# Mutating a minibinder against an Arthrobacter HPt domain-containing protein

The target was an HPt domain-containing protein from Arthrobacter.

Target sequence: MTVTMLPLVCTATLHSLEESLDGEQALCRSFVCRYVDMWPQRFNRICDAVTTGQKDDAMDAALSLRSSSMMVGAARLGELATDLIRSLEGGCPGAAAKTLPALQLCGNQTAYHLKTSYVNAA

Starting binder sequence: MLSREEIEKILAKYKDVIEQLYENGGGDPDDILTLLGLILFKYFGNKEKTKEWAKELIKIMGEVFGDEELAKRLLDRFNDDDFDDFLDSLEKR

Structure prediction before any mutation:
Amino acid sequence: MTVTMLPLVCTATLHSLEESLDGEQALCRSFVCRYVDMWPQRFNRICDAVTTGQKDDAMDAALSLRSSSMMVGAARLGELATDLIRSLEGGCPGAAAKTLPALQLCGNQTAYHLKTSYVNAA
Amino acid sequence: MLSREEIEKILAKYKDVIEQLYENGGGDPDDILTLLGLILFKYFGNKEKTKEWAKELIKIMGEVFGDEELAKRLLDRFNDDDFDDFLDSLEKR
């Protein structure tokens, strides 16, 4: 499965999160709003760790991104985080660095989509 | 004000999502803190009480999951200015 086949956001996952929060849509929107607000910091953490060769920090940051993306339904970004994790486990730091532009673009698109289509759509 | 027993009932209400956060990706501390902050602020309505109980619940979660490293990571993120700014944003609503 290629990453381009995945949606930016899986709405079924957002529905599941709302249900896990006892159907509280406002609470879920606040949680997702925080995810959107943290994206620049998460990208910067990944980028800094990858470009400075801090493999353990890069792995921690990538795992964090994948976990958060799964929770909010950011399917495409989550798959890119999975690809990054695989590159780091394979000991190929150049391959990991090459994924950063696509990761940034996808994360920016994901954050904008969630902000406009879910967080602010109340 | 909520008692310890009432806080435990509230957390039991969100048990499944807390467990999901822990199981997915090894318990991302920022997501867990975000959830705790939002839940506690909903019931207390103020930052000071929210922080007080969030710190206590971090300890309890470390004990419940048997994961001392989780508690350490949560406390590290709890003490970050970014979390403090987040709670400030909830008070401004």

All structures and binding effects described here were predicted by computation, and none was measured.

## Lysine 42 to tyrosine

Changing the binder's lysine 42 to tyrosine was expected to hurt binding. In the starting design, which served as the template, this helix 2 lysine formed a salt bridge with Glu24 in a target loop. Tyrosine found no steady partner, and the binder's Lys13 and Tyr14 also lost their bonds to that glutamate, suggesting that the three interactions supported one another.

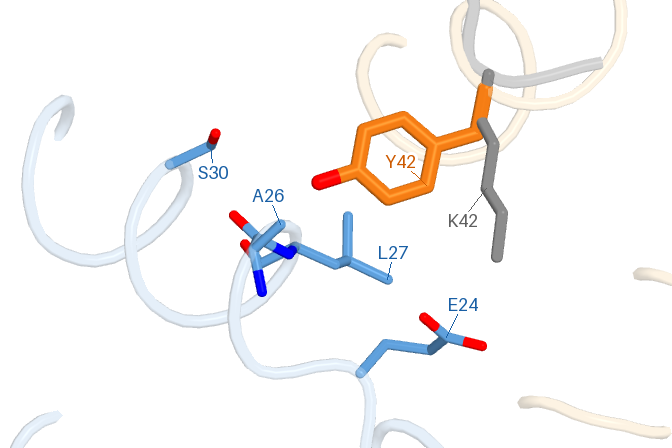
Lysine 42 to tyrosine near target Glu24 and Leu27, with the old side chain gray, the new one orange and target residues blue. These views use one predicted model apiece and draw its polar contacts as dashes; the text counts only contacts that most of the models share.

## Tyrosine 14 to asparagine

This helix 1 mutation was expected to hurt badly. The tyrosine had rested against target Leu21 and Leu27 while hydrogen bonding to Glu24. Asparagine only grazed target Ser20 and Leu21, and the binder's Lys13 lost its bridge to Glu24. The shorter side chain probably could not replace a ring that both covered leucines and held out a hydroxyl.

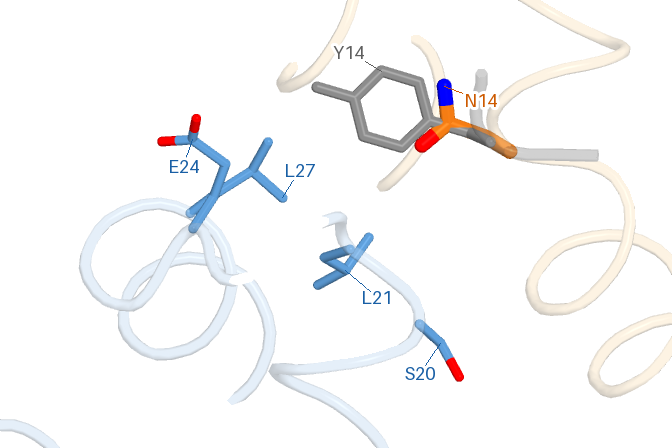
Tyrosine 14 to asparagine beside target Leu21, Glu24 and Leu27.

## Lysine 13 to arginine, glutamine 20 to aspartate, aspartate 30 to asparagine, phenylalanine 86 to methionine

Together, these mutations were expected to hurt greatly. The new Arg13 kept both salt bridges to target Asp22 and Glu24, and Met86 still lay against target Arg34. However, the binder's Asp20 nearly lost touch with target Met71, and its Asn30 left target Met38. The binder's Thr34 and Asp82 also lost their bonds to Arg34. No single mutation could be blamed.

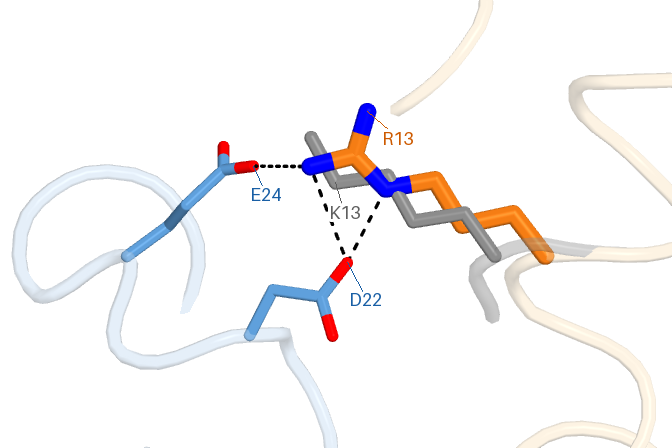
Lysine 13 to arginine beside target Asp22 and Glu24.

## Leucine 21 to asparagine, aspartate 31 to glutamate, lysine 42 to glutamate, aspartate 82 to glutamate

This variant was expected to hurt binding. The binder's polar Asn21 merely brushed target Met71, which leucine had covered. Its Glu31 and Glu82 still touched the target but lacked the salt bridges to Arg42 and Arg34, respectively. Glu42 lost the bridge to target Glu24, whose charge it now shared. Any of these losses may have mattered.

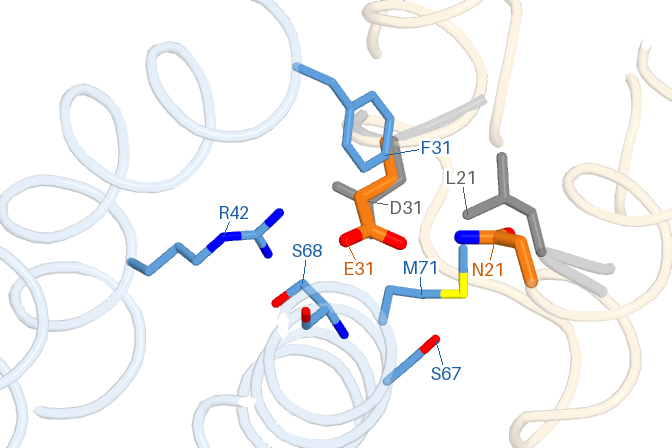
Aspartate 31 to glutamate and leucine 21 to asparagine near target Phe31, Arg42 and Met71.

## Aspartate 30 to glycine, leucine 38 to glutamine, phenylalanine 83 to histidine

The combination was expected to hurt severely, and no reliable bound arrangement emerged. In the template's helix 2, Asp30 had touched target Met38, and Leu38 had nestled against target Leu27, Ser30 and Phe31. The binder's Phe83 had hardly reached the target. A polar amide on a largely hydrophobic patch was a plausible cause, though glycine can also loosen a helix.

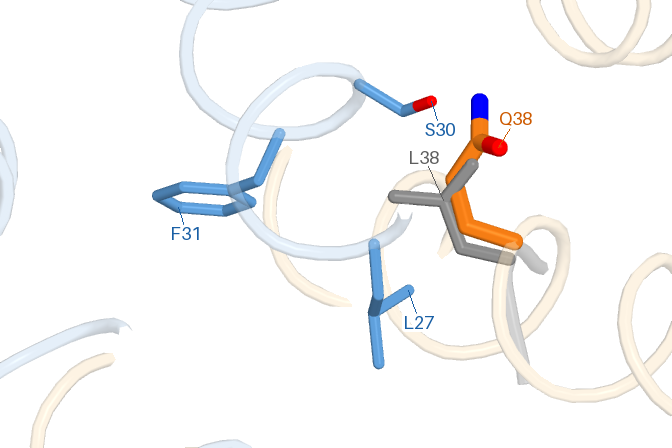
Leucine 38 to glutamine beside target Leu27, Ser30 and Phe31.

## Leucine 38 to lysine

On its own, leucine 38 to lysine was expected to hurt heavily. The binder could not be placed with confidence, so its new contacts were unknown. Burying a charge against target Leu27 and Phe31 would probably be costly.

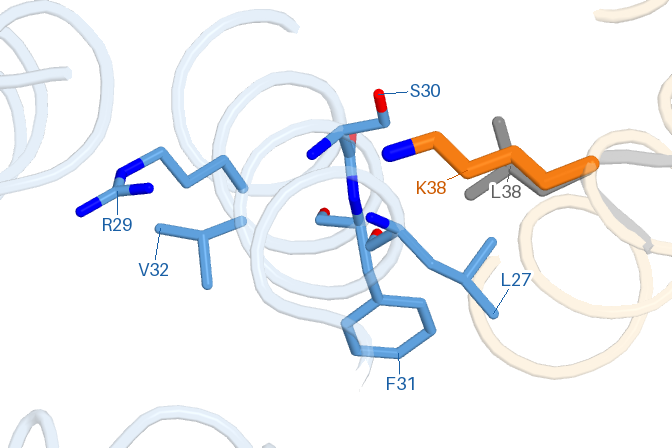
Leucine 38 to lysine, laid onto the template's pose, near target Leu27, Ser30 and Phe31.

## Valine 17 to glutamine, threonine 34 to tyrosine, aspartate 82 to phenylalanine

These mutations were expected to hurt considerably. The binder's Gln17 hydrogen bonded to target Ser20 but left Leu21. Its Tyr34 stayed against target Phe31 and Arg34 without threonine's hydrogen bond, and Phe82 abandoned target Arg34 and Gln41. The binder shifted, gaining a bridge from its Asp30 to Arg34 but losing the bonds from Lys13 and Tyr14 to target Glu24. The added bulk may have displaced it.

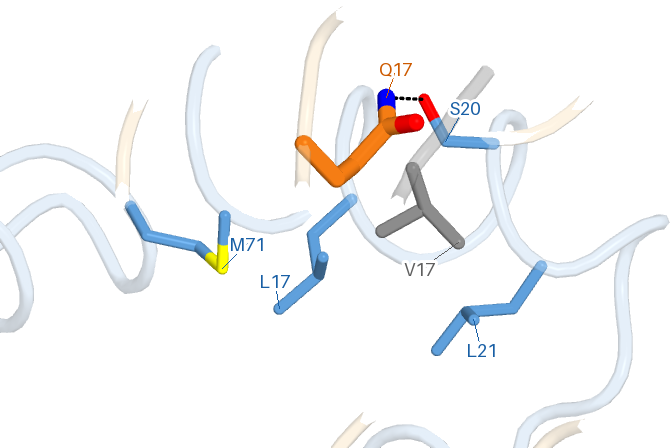
Valine 17 to glutamine near target Ser20, Leu21 and Met71.

## Aspartate 28 to glutamate, aspartate 31 to glutamine, leucine 35 to glycine, aspartate 82 to tyrosine

Here the mutations were expected to hurt sharply, and the modelled complex became uncertain. The binder's Asp28 and Asp31 had bridged to target Arg42, and its Asp82 to target Arg34. Removing two of these charges and lengthening the third side chain may have disrupted the pairing, while glycine may have weakened helix 2.

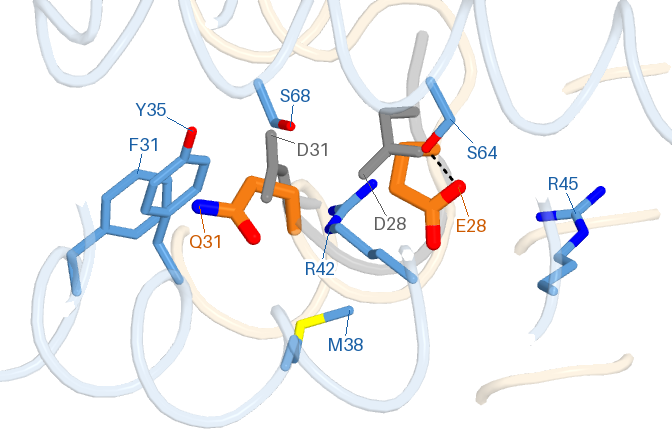
Aspartate 31 to glutamine and aspartate 28 to glutamate near target Arg42, Ser64 and Ser68.

## Valine 17 to glutamine, asparagine 24 to isoleucine, threonine 34 to serine, aspartate 82 to tyrosine

This set was expected to hurt a great deal, leaving no trustworthy placement. All four binder positions had touched the target, including the loop residue Asn24, whose backbone bonded to target Ser67. Their individual effects could not be separated.

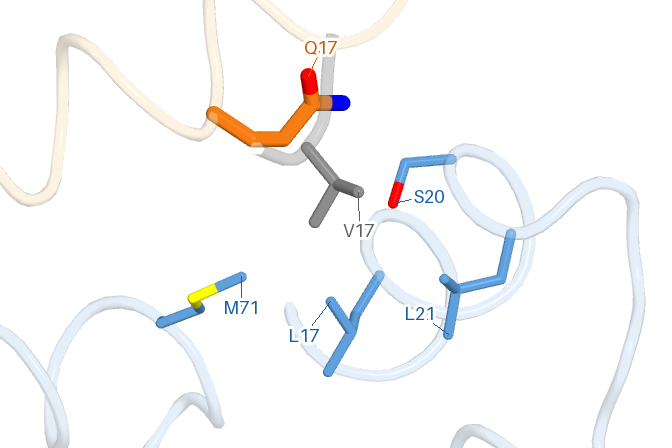
Valine 17 to glutamine beside target Leu17, Ser20 and Leu21.

## Leucine 38 to tryptophan

Tryptophan at binder position 38 was expected to hurt drastically, with no dependable complex predicted. Its large ring probably did not fit against target Leu27 and Phe31. Taken with the glutamine and lysine variants, this suggested that the site needed both hydrophobicity and moderate size.

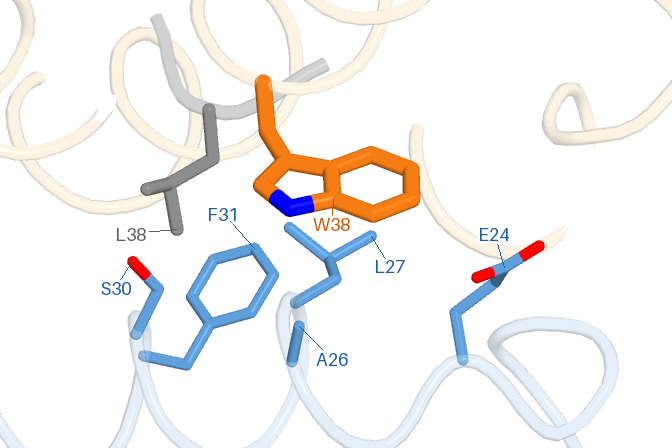
Leucine 38 to tryptophan near target Leu27, Ser30 and Phe31.

## Valine 17 to alanine

Valine 17 to alanine was expected to help binding, and this variant became the template. Alanine kept the contacts with target Ser20 and Leu21, while the binder's nearby Tyr14 gained packing against target Glu24. A smaller side chain that favors helices may have let helix 1 settle more comfortably.

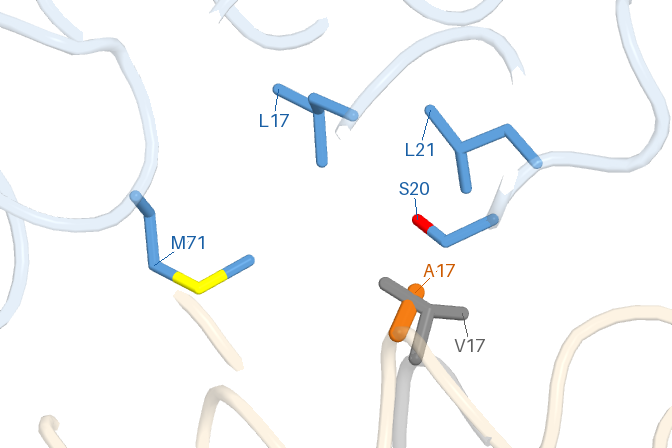
Valine 17 to alanine beside target Ser20 and Leu21.

## Glycine 27 to histidine, aspartate 31 to serine, leucine 35 to methionine

As a group, these mutations were expected to help, and all were carried forward. In the binder's loop, His27 lay against target Leu63 and made a backbone hydrogen bond to Ser64, where glycine had no steady contact. Met35 reached target Leu21 as well as Phe31, and the binder's Arg73 gained a bridge to target Asp60. Ser31 still touched Phe31 but gave up the bonds to target Arg42 and Ser68. The gains apparently outweighed that loss.

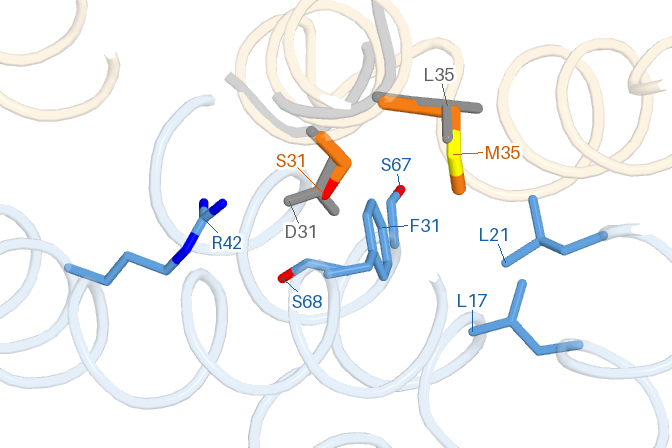
Aspartate 31 to serine and leucine 35 to methionine near target Leu21, Phe31 and Arg42.

## Alanine 17 to methionine, leucine 21 to methionine, aspartate 82 to arginine

Relative to the new template, this variant was expected to hurt. The binder's Met17 reached no additional partners, its Met21 lost target Phe31, and its Tyr14 slipped from target Glu24 and Leu27. Arg82 put a positive charge near target Arg34, where the salt bridge had been. Crowding along helix 1 and charge repulsion were both plausible causes.

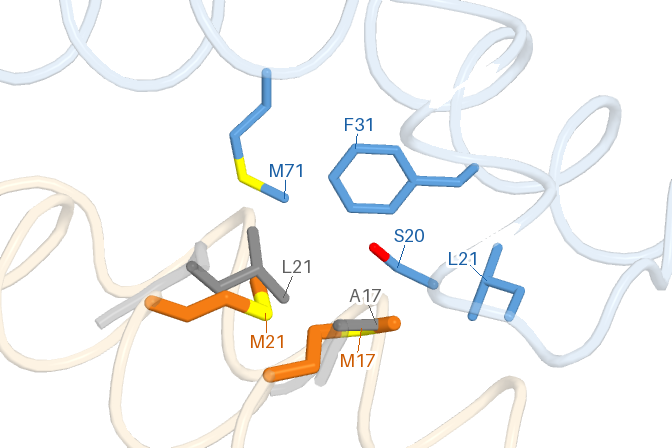
Alanine 17 to methionine and leucine 21 to methionine near target Ser20, Leu21, Phe31 and Met71.

## Leucine 2 to valine, isoleucine 10 to leucine, aspartate 16 to alanine, lysine 42 to glutamine

These mutations were expected to help, giving the next template. Binder positions 2 and 10 had no steady target contact before or after, and Ala16 touched target Ser20 as aspartate had. Gln42 replaced the salt bridge to target Glu24 with a hydrogen bond, retaining a link that tyrosine and glutamate had lost. The contacts did not explain the gain.

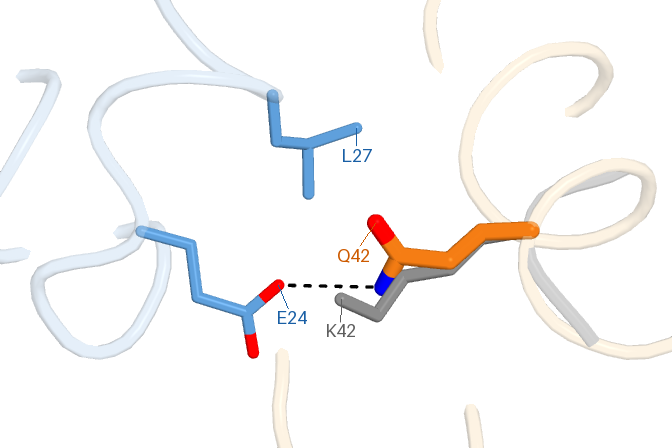
Lysine 42 to glutamine beside target Glu24 and Leu27.

## Aspartate 76 to arginine

This charge reversal in helix 4 was expected to make little difference, and the template was kept. Neither side chain steadily touched the target, and a new contact between the binder's Asn24 and target Met70 brought no evident benefit.

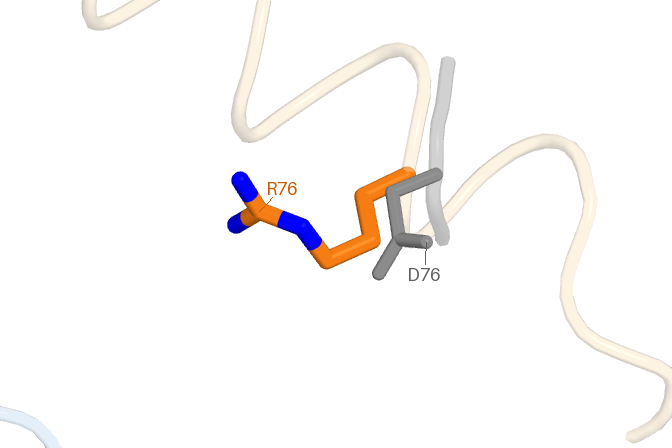
Aspartate 76 to arginine, with no target residue close enough to be drawn.

## Lysine 13 to arginine

Alone, lysine 13 to arginine was expected to leave binding about the same, so it was not adopted. Arginine preserved the salt bridges to target Asp22 and Glu24, suggesting that either positive side chain could serve.

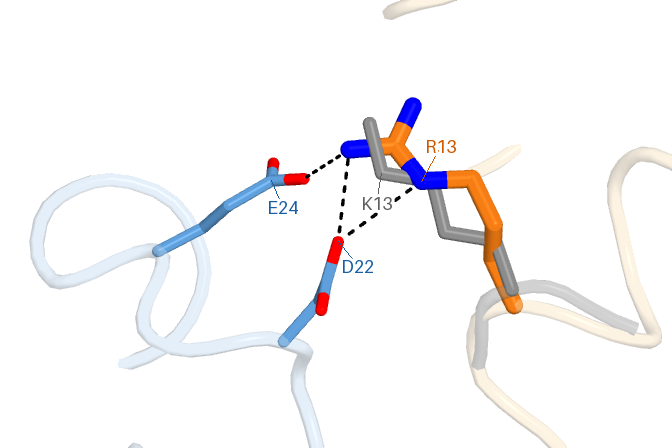
Lysine 13 to arginine next to target Asp22 and Glu24.

## The resulting design and what the predictions favor

The best design combined Val2, Leu10, Ala16, Ala17, His27, Ser31, Met35 and Gln42. It had a confidently modelled interface and was expected to bind far better than the starting design.

Final binder sequence: MVSREEIEKLLAKYKAAIEQLYENGGHDPDSILTMLGLILFQYFGNKEKTKEWAKELIKIMGEVFGDEELAKRLLDRFNDDDFDDFLDSLEKR

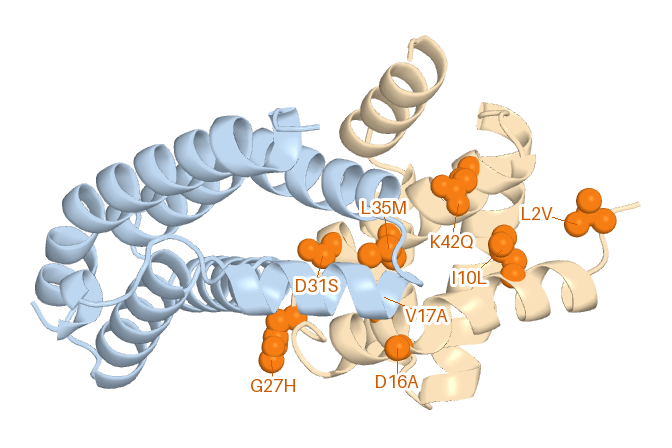
The final complex, with the target pale blue, the binder pale orange and side chains that differ from the start as orange spheres.

The predictions favored hydrophobic coverage of target Leu21, Leu27, Phe31 and Met71. The binder supplied it through Tyr14, Leu21, Met35 and especially Leu38, where neither a charge nor a bulky ring was tolerated. Small alanine suited position 17.

Around that patch, the target's acidic Asp22 and Glu24 favored a positive residue at binder position 13, with tyrosine at 14 and a hydrogen bond donor such as glutamine or lysine at 42. Target Arg42 and Arg34 paired with the binder's Asp28 and Asp82, while its His27 and Arg73 extended the interface to target Leu63 and Asp60.

The predictions argued against replacing Leu38, shrinking Tyr14 or breaking the bonds to target Glu24. Enlarging position 17 and replacing Asp82 also looked unfavorable, although those mutations were only tested alongside others.